Interviewer: The target is a DUF493 domain-containing protein from Bacteroidota: MKDVFEGLKEKLQDQEWPAVYFFKFVCPNDNETVAKVVAHFNEESEIEYHNSRTGKYVSVSVKELMLDVDSIIDIYQKVATIKGVIAL

The starting nanobody, numbered sequentially along its chain, is: QLQLVESGGGLVQAGGSMRLSCAASGFTLKDYVGWHRQAPGKQRELVAKIEFGGTYYDDSVKGRFTISRDNTKNTVYLQMNSLKVEDTAVYYCAALDVTPDDFDIYWGQGTQVTVSS

Co-folded model of the target and the binder:
């Protein structure tokens, strides 16, 4: 059962590409998990980090120029395999 | 007080069904809700989640379990069908609370599900 990305893909196809896209994820606050998420983005991308209230989690906000919808979906699919990571 | 309270667990025979509920108080369920479980001697594992972009299930429960939510009751559910002895675990719900100033993930205290053969 494919239960994940068709609705998002339809919504994104209605806008023009390339464009800067804003990704946001919540991760367990550990360096290995954050590094796995960040590895999917270009070094030139703007990345911001904010700790959760208790410090147990960190949000990772990424602005990156995306060429098309498929590249955006590819990132969400790859990050979805990382344990403990939530896409916002 | 921000809380998640699970209910609906108990003893069930293999092949049976059970519905877990998780009610949030002190905040409104929004972007992320999920169910995890922890069997004796094992690490807590994701069972199912609703997040941005869709709904995900662990391969071991796909086709048997359904996560859903009722925003009017501020509650998330896990419908568990065709239960197996391997599904025996403490089940925890999790939810993301986001305010303009901060965020955190909240966990319930857990509800025991025991599947007998």
């Amino acid at each position: 059962m494919k239960d994940v990305f068709e609705g998002l893909k339809e919504k994104l196809q209605d806008q023009e590409w390339p464009a800067v896209y804003f990704f946001k994820f919540v991760c367990p606050n550990d360096n290995e998990t954050v590094a796995k998420v960040v590895a999917h983005f270009n070094e030139e991308s703007e990345i911001e980090y904010h700790n959760s209230r208790t410090g147990k989690y960190v949000s990772v906000s990424v602005k990156e120029l995306m060429l098309d919808v498929d590249s955006i979906i590819d990132i969400y699919q790859k990050v979805a395999t990382i344990k403990g990571v939530i896409a916002l | 007080q921000l809380q998640l309270v699970e209910s609906g667990g108990g003893l069930v025979q293999a092949g049976g069904s059970m519905r877990l509920s998780c009610a949030a108080s002190g905040f409104t369920l929004k972007d992320y809700v999920g169910w995890h479980r922890q069997a004796p001697g094992k690490q807590r594992e994701l069972v199912a989640k609703i997040e941005f972009g869709g709904t995900y299930y662990d391969d071991s429960v796909k086709g048997r379990f359904t996560i859903s939510r009722d925003n009017t009751k501020n509650t998330v559910y896990l419908q568990m069908n065709s239960l197996k002895v391997e599904d025996t675990a403490v089940y925890y719900c999790a939810a993301l609370d986001v305010t303009p100033d901060d965020f955190d993930i909240y966990w319930g205290q857990g509800t025991q599900v025991t599947v007998s053969s």

Designer: Every structure and binding effect we discuss is a computational prediction, not a measurement.

Interviewer: What does the first step, F52->L/D104->E, do?

Designer: The pair is predicted to bind far better and becomes the working design. In CDR2, L52 keeps packing against target Y76, A87 and L88, trades L8 for F5, and loses a backbone hydrogen bond to A87. In CDR3, the longer E104 still hydrogen-bonds to target T54, adds bonds to S52 and the R53 backbone, and rests against Y57. That reach may help, but neither mutation is isolated.

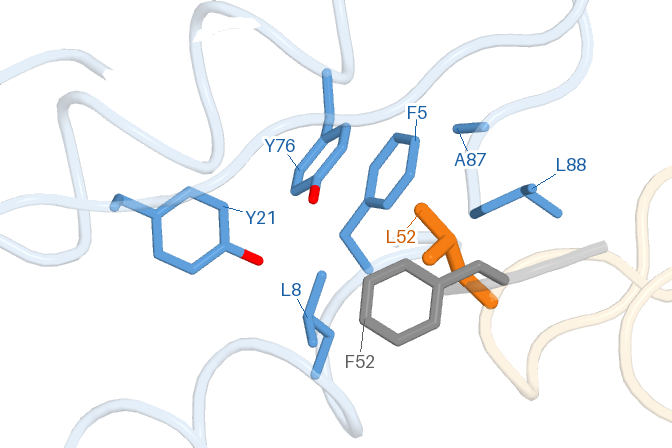
F52->L beside target F5, L8, Y76, A87 and L88, with the old side chain gray, the new one orange and target residues blue. The close-ups each come from a single predicted structure, whose polar contacts are dashed; the text goes by what most predictions agree on, which may be fewer bonds.

Interviewer: And Y32->N/K49->T?

Designer: That ranks far lower. CDR1 position 32 still meets target I86, and CDR2 position 49 has no stable contact either way. However, binder E51 loses its hold on target A87, and binder L52 leaves target Y76, suggesting that the original residues help position CDR2.

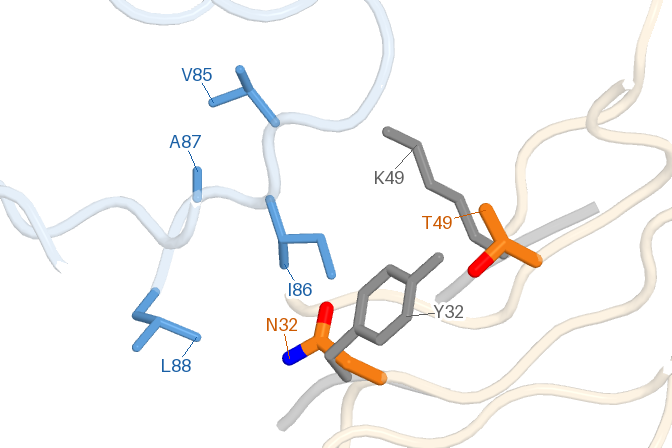
Y32->N/K49->T near target V85, I86, A87 and L88.

Interviewer: What about D102->N/I105->T in CDR3?

Designer: Predicted binding is far worse, and no reliable complex emerges. Binder D102 normally forms a salt bridge with target R53, while binder I105 sits against target Y57 and I86. Losing the charge, the hydrophobic surface or both could be responsible.

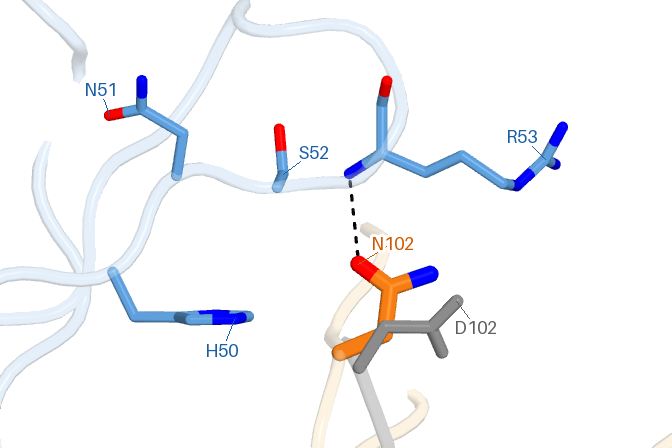
D102->N beside target H50, N51, S52 and R53.

Interviewer: How does G54->L fare in CDR2?

Designer: It ranks higher and is carried forward. Glycine only grazes target V4, whereas leucine lies against both V4 and F5, plausibly covering a hydrophobic patch on that helix. Elsewhere, binder D97 gains a salt bridge to target R53 and binder E104 packs against the same arginine, though binder L96 loses target V26.

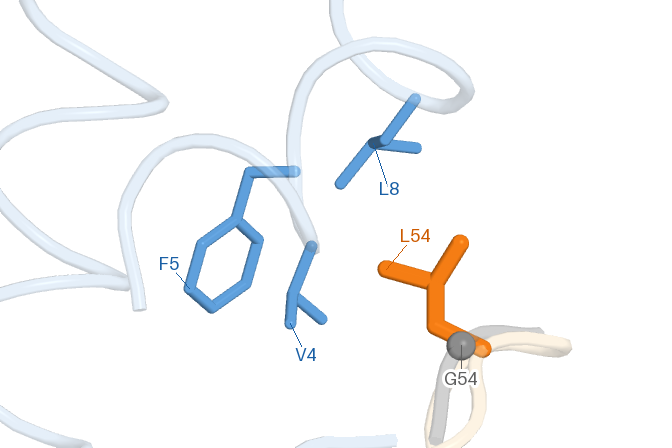
G54->L with target V4, F5 and L8.

Interviewer: And next door, T55->R?

Designer: The ranking is essentially unchanged, so T55 stays. Either residue only brushes target V4, apparently leaving the added charge nothing to engage.

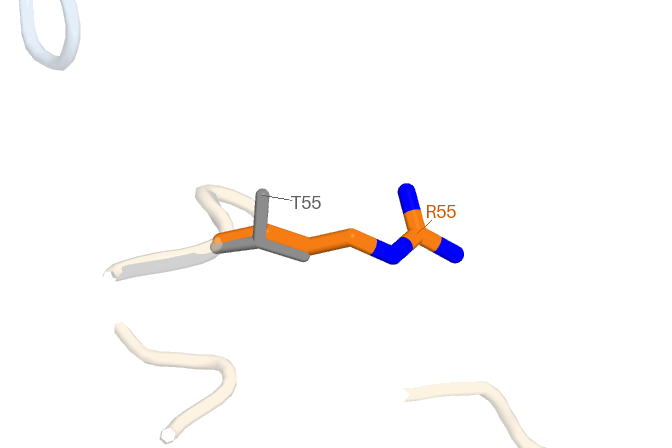
T55->R, with no target residue close enough to be drawn.

Interviewer: What happens with L96->F in CDR3?

Designer: It is predicted to bind far worse. The leucine contacts target L88, but the variant cannot be placed with confidence. A rigid aromatic ring may be too bulky here.

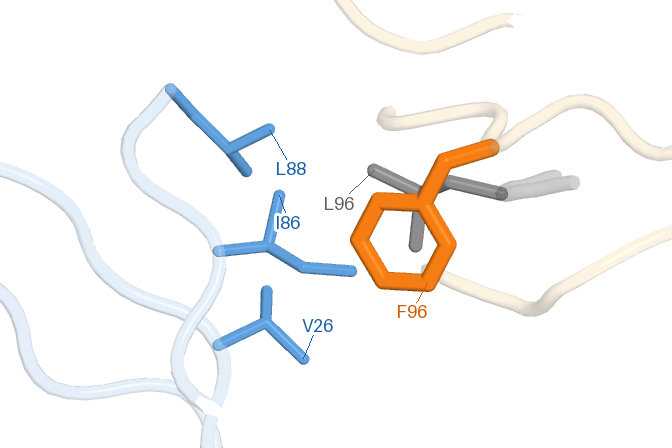
L96->F among target V26, I86 and L88.

Interviewer: How about D97->H/I105->L, also in CDR3?

Designer: The pair ranks about level, so the working design stands. H97 gives up the salt bridge to target R53. L105 keeps target Y57 and I86 but leaves V26, which binder L96 picks up. Binder F103 and E104 lose hydrogen bonds while D102 gains one, so opposing effects may cancel.

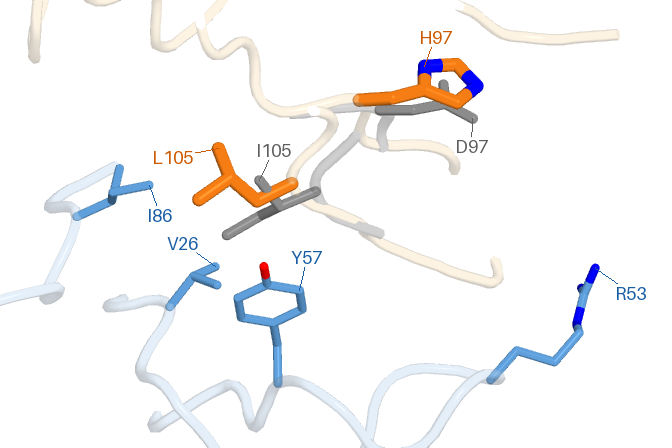
D97->H/I105->L with target V26, R53, Y57 and I86.

Interviewer: What does Y32->I do in CDR1?

Designer: It ranks far lower, with no dependable binding arrangement. Tyrosine lies against target I86, and a shorter, branched side chain may not replace its broad ring. Hydrophobicity alone seems insufficient.

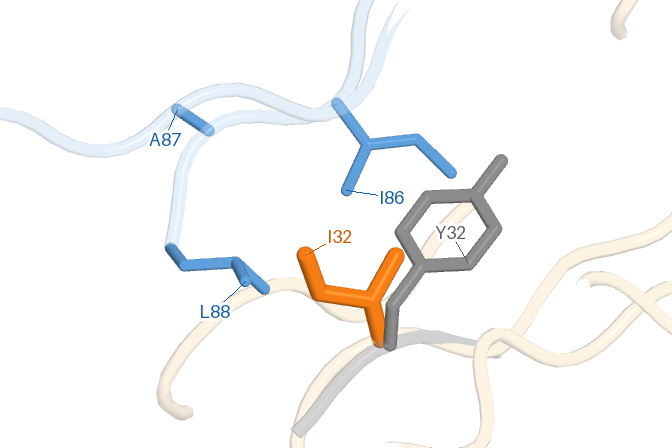
Y32->I laid onto the working design's pose, beside target I86, A87 and L88.

Interviewer: And L52->N in CDR2?

Designer: Binding is predicted to be far worse. Leucine nestles against target Y76, A87 and L88, while asparagine only skims the latter two, and binder L54 loses target F5. The two side chains are similar in size, so this patch probably needs a nonpolar partner.

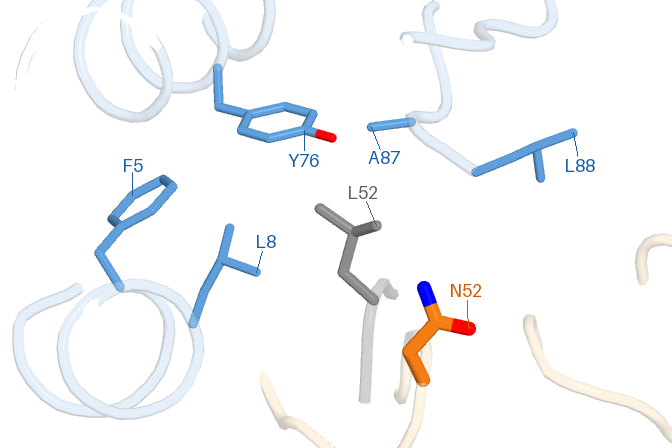
L52->N near target F5, L8, Y76, A87 and L88.

Interviewer: What about I105->L alone?

Designer: It is predicted to bind better and joins the working design. Leucine retains target Y57 and I86, while the contact with target V26 passes to binder L96. Different branching may let these side chains fit together more comfortably. This also suggests that D97->H offsets the benefit in the earlier pair.

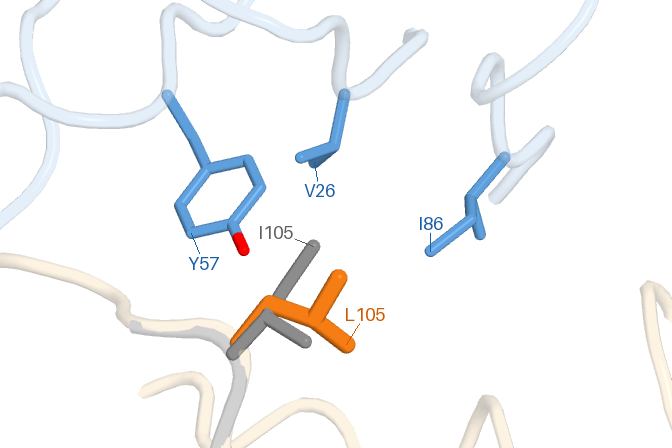
I105->L with target V26, Y57 and I86.

Interviewer: How does D31->G turn out in CDR1?

Designer: It makes little difference to the ranking, and D31 is kept. A glancing contact with target L88 disappears, as does a hydrogen bond from binder framework Q43 to target K83. Neither appears essential.

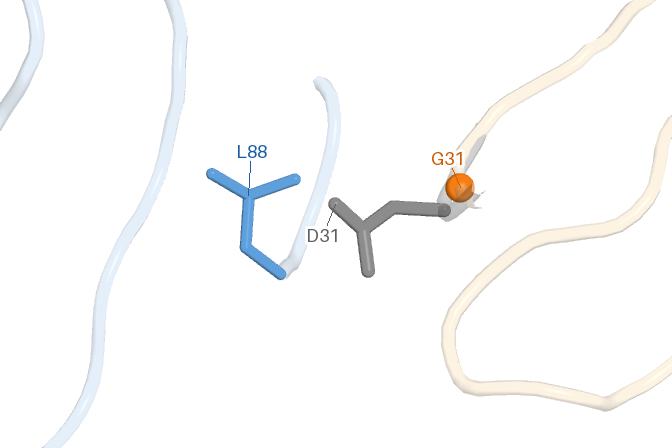
D31->G beside target L88.

Interviewer: And T99->Q/E104->N in CDR3?

Designer: This step ranks lower. Position 99 loses only a marginal contact with target R53, but N104 gives up glutamate's hydrogen bonds to target S52, R53 and T54. Binder D97 also loses its salt bridge. The shorter, neutral residue at 104 is the likelier cause, though the pair cannot establish that.

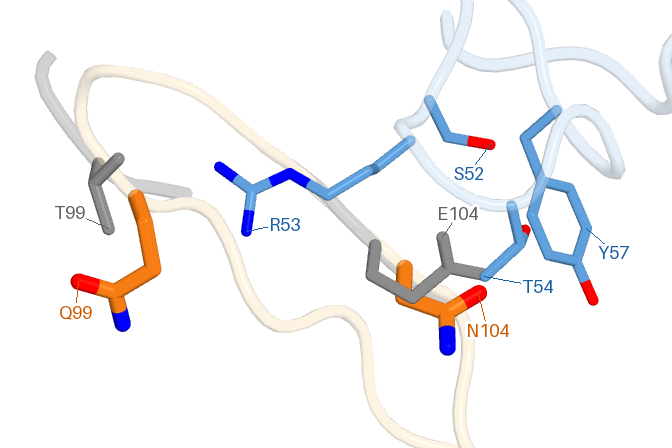
T99->Q/E104->N near target S52, R53, T54 and Y57.

Interviewer: What comes of L96->W?

Designer: The prediction is far worse binding, without a trustworthy placement on the target. Leucine now contacts target V26 and L88. Since phenylalanine also fares badly here, space is probably limited.

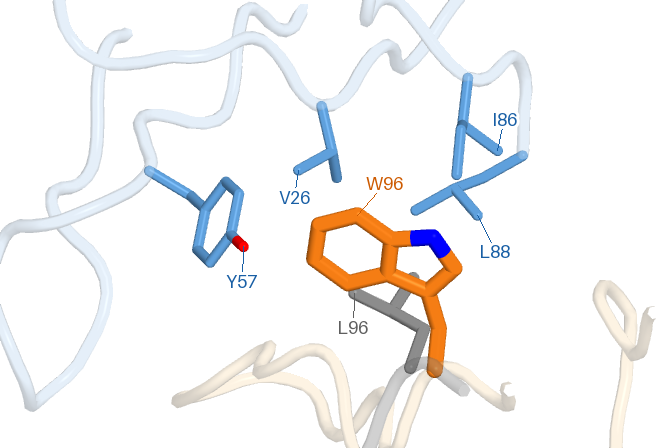
L96->W among target V26, Y57, I86 and L88.

Interviewer: What about D97->N/E104->D?

Designer: It ranks below the working design. Neutral N97 loses the salt bridge to target R53. D104 keeps its charge but loses the hydrogen bonds, merely brushing target T54 and Y57. Length therefore seems to matter at 104, although either mutation could contribute.

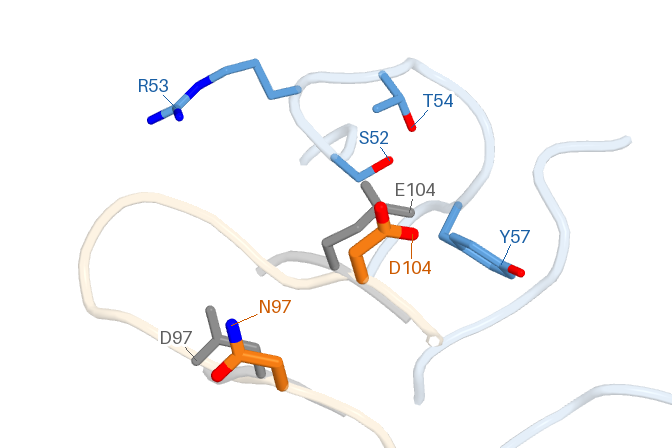
D97->N/E104->D with target S52, R53, T54 and Y57.

Interviewer: And E104->Y/L105->F?

Designer: Together they are predicted to bind far worse. Y104 lies against target R53 and T54 without glutamate's hydrogen bonds, while F105 keeps target Y57 and I86. Binder D97 and Y106 both lose their polar links to target R53. Aromatic packing seemingly cannot replace that network, though crowding by F105 is also possible.

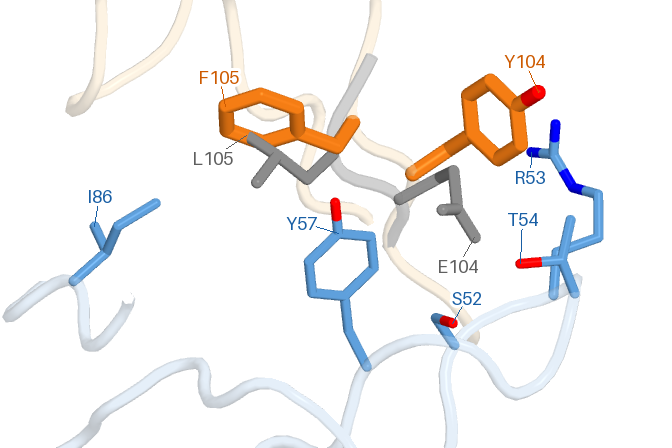
E104->Y/L105->F beside target S52, R53, T54, Y57 and I86.

Interviewer: How does F103->H fare in CDR3?

Designer: It ranks far lower. Phenylalanine sits among target strand residues V26, N51, S52, Y57, V58 and S59, with a backbone hydrogen bond to R53. Histidine retains only V26 and S59 of these, and adds packing and a hydrogen bond with target K24. The smaller, more polar ring probably fills the site poorly.

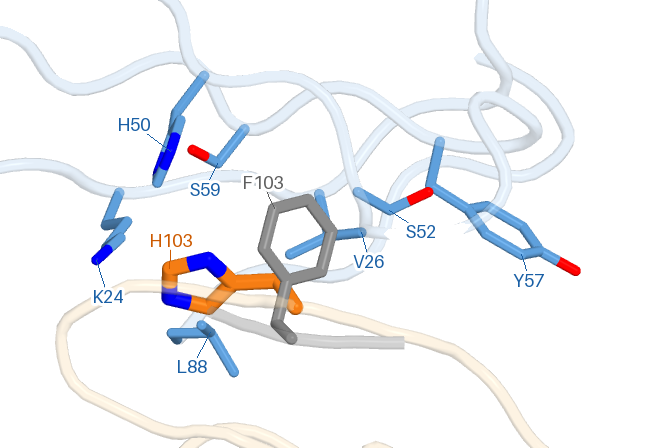
F103->H among target K24, V26, H50, S52, Y57 and S59.

Interviewer: Which design ranks highest overall?

Designer: The one carrying F52->L/G54->L/D104->E/I105->L, which is predicted to bind far better than the start: QLQLVESGGGLVQAGGSMRLSCAASGFTLKDYVGWHRQAPGKQRELVAKIELGLTYYDDSVKGRFTISRDNTKNTVYLQMNSLKVEDTAVYYCAALDVTPDDFELYWGQGTQVTVSS

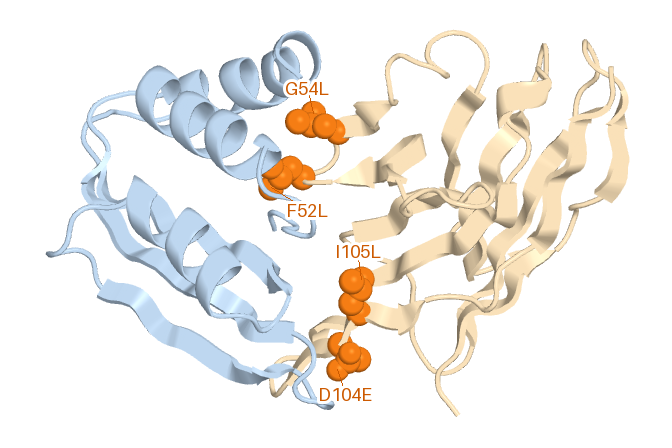
The whole final complex, with the target pale blue, the binder pale orange and side chains that differ from the start as orange spheres.

Interviewer: So what does this target want from a binder?

Designer: The predictions favor closely fitted hydrophobic contacts beside a polar network. In CDR2, that means leucines at 52 and 54, covering the target's C-terminal residues and N-terminal helix. In CDR1, it means tyrosine at 32 against target I86. In CDR3, it means phenylalanine at 103 against the target's strands, supported by leucines at 96 and 105.

Around target S52, R53 and T54, they favor binder glutamate at 104 for hydrogen bonds and aspartates at 97 and 102 for salt bridges, although that evidence comes from paired mutations. Binder positions 31 and 55 tolerate the substitutions tried. The predictions argue against aromatic bulk at 96, polar replacements at 52 or 103, losing the ring at 32, and shortening or neutralizing the acidic side chains that face target R53.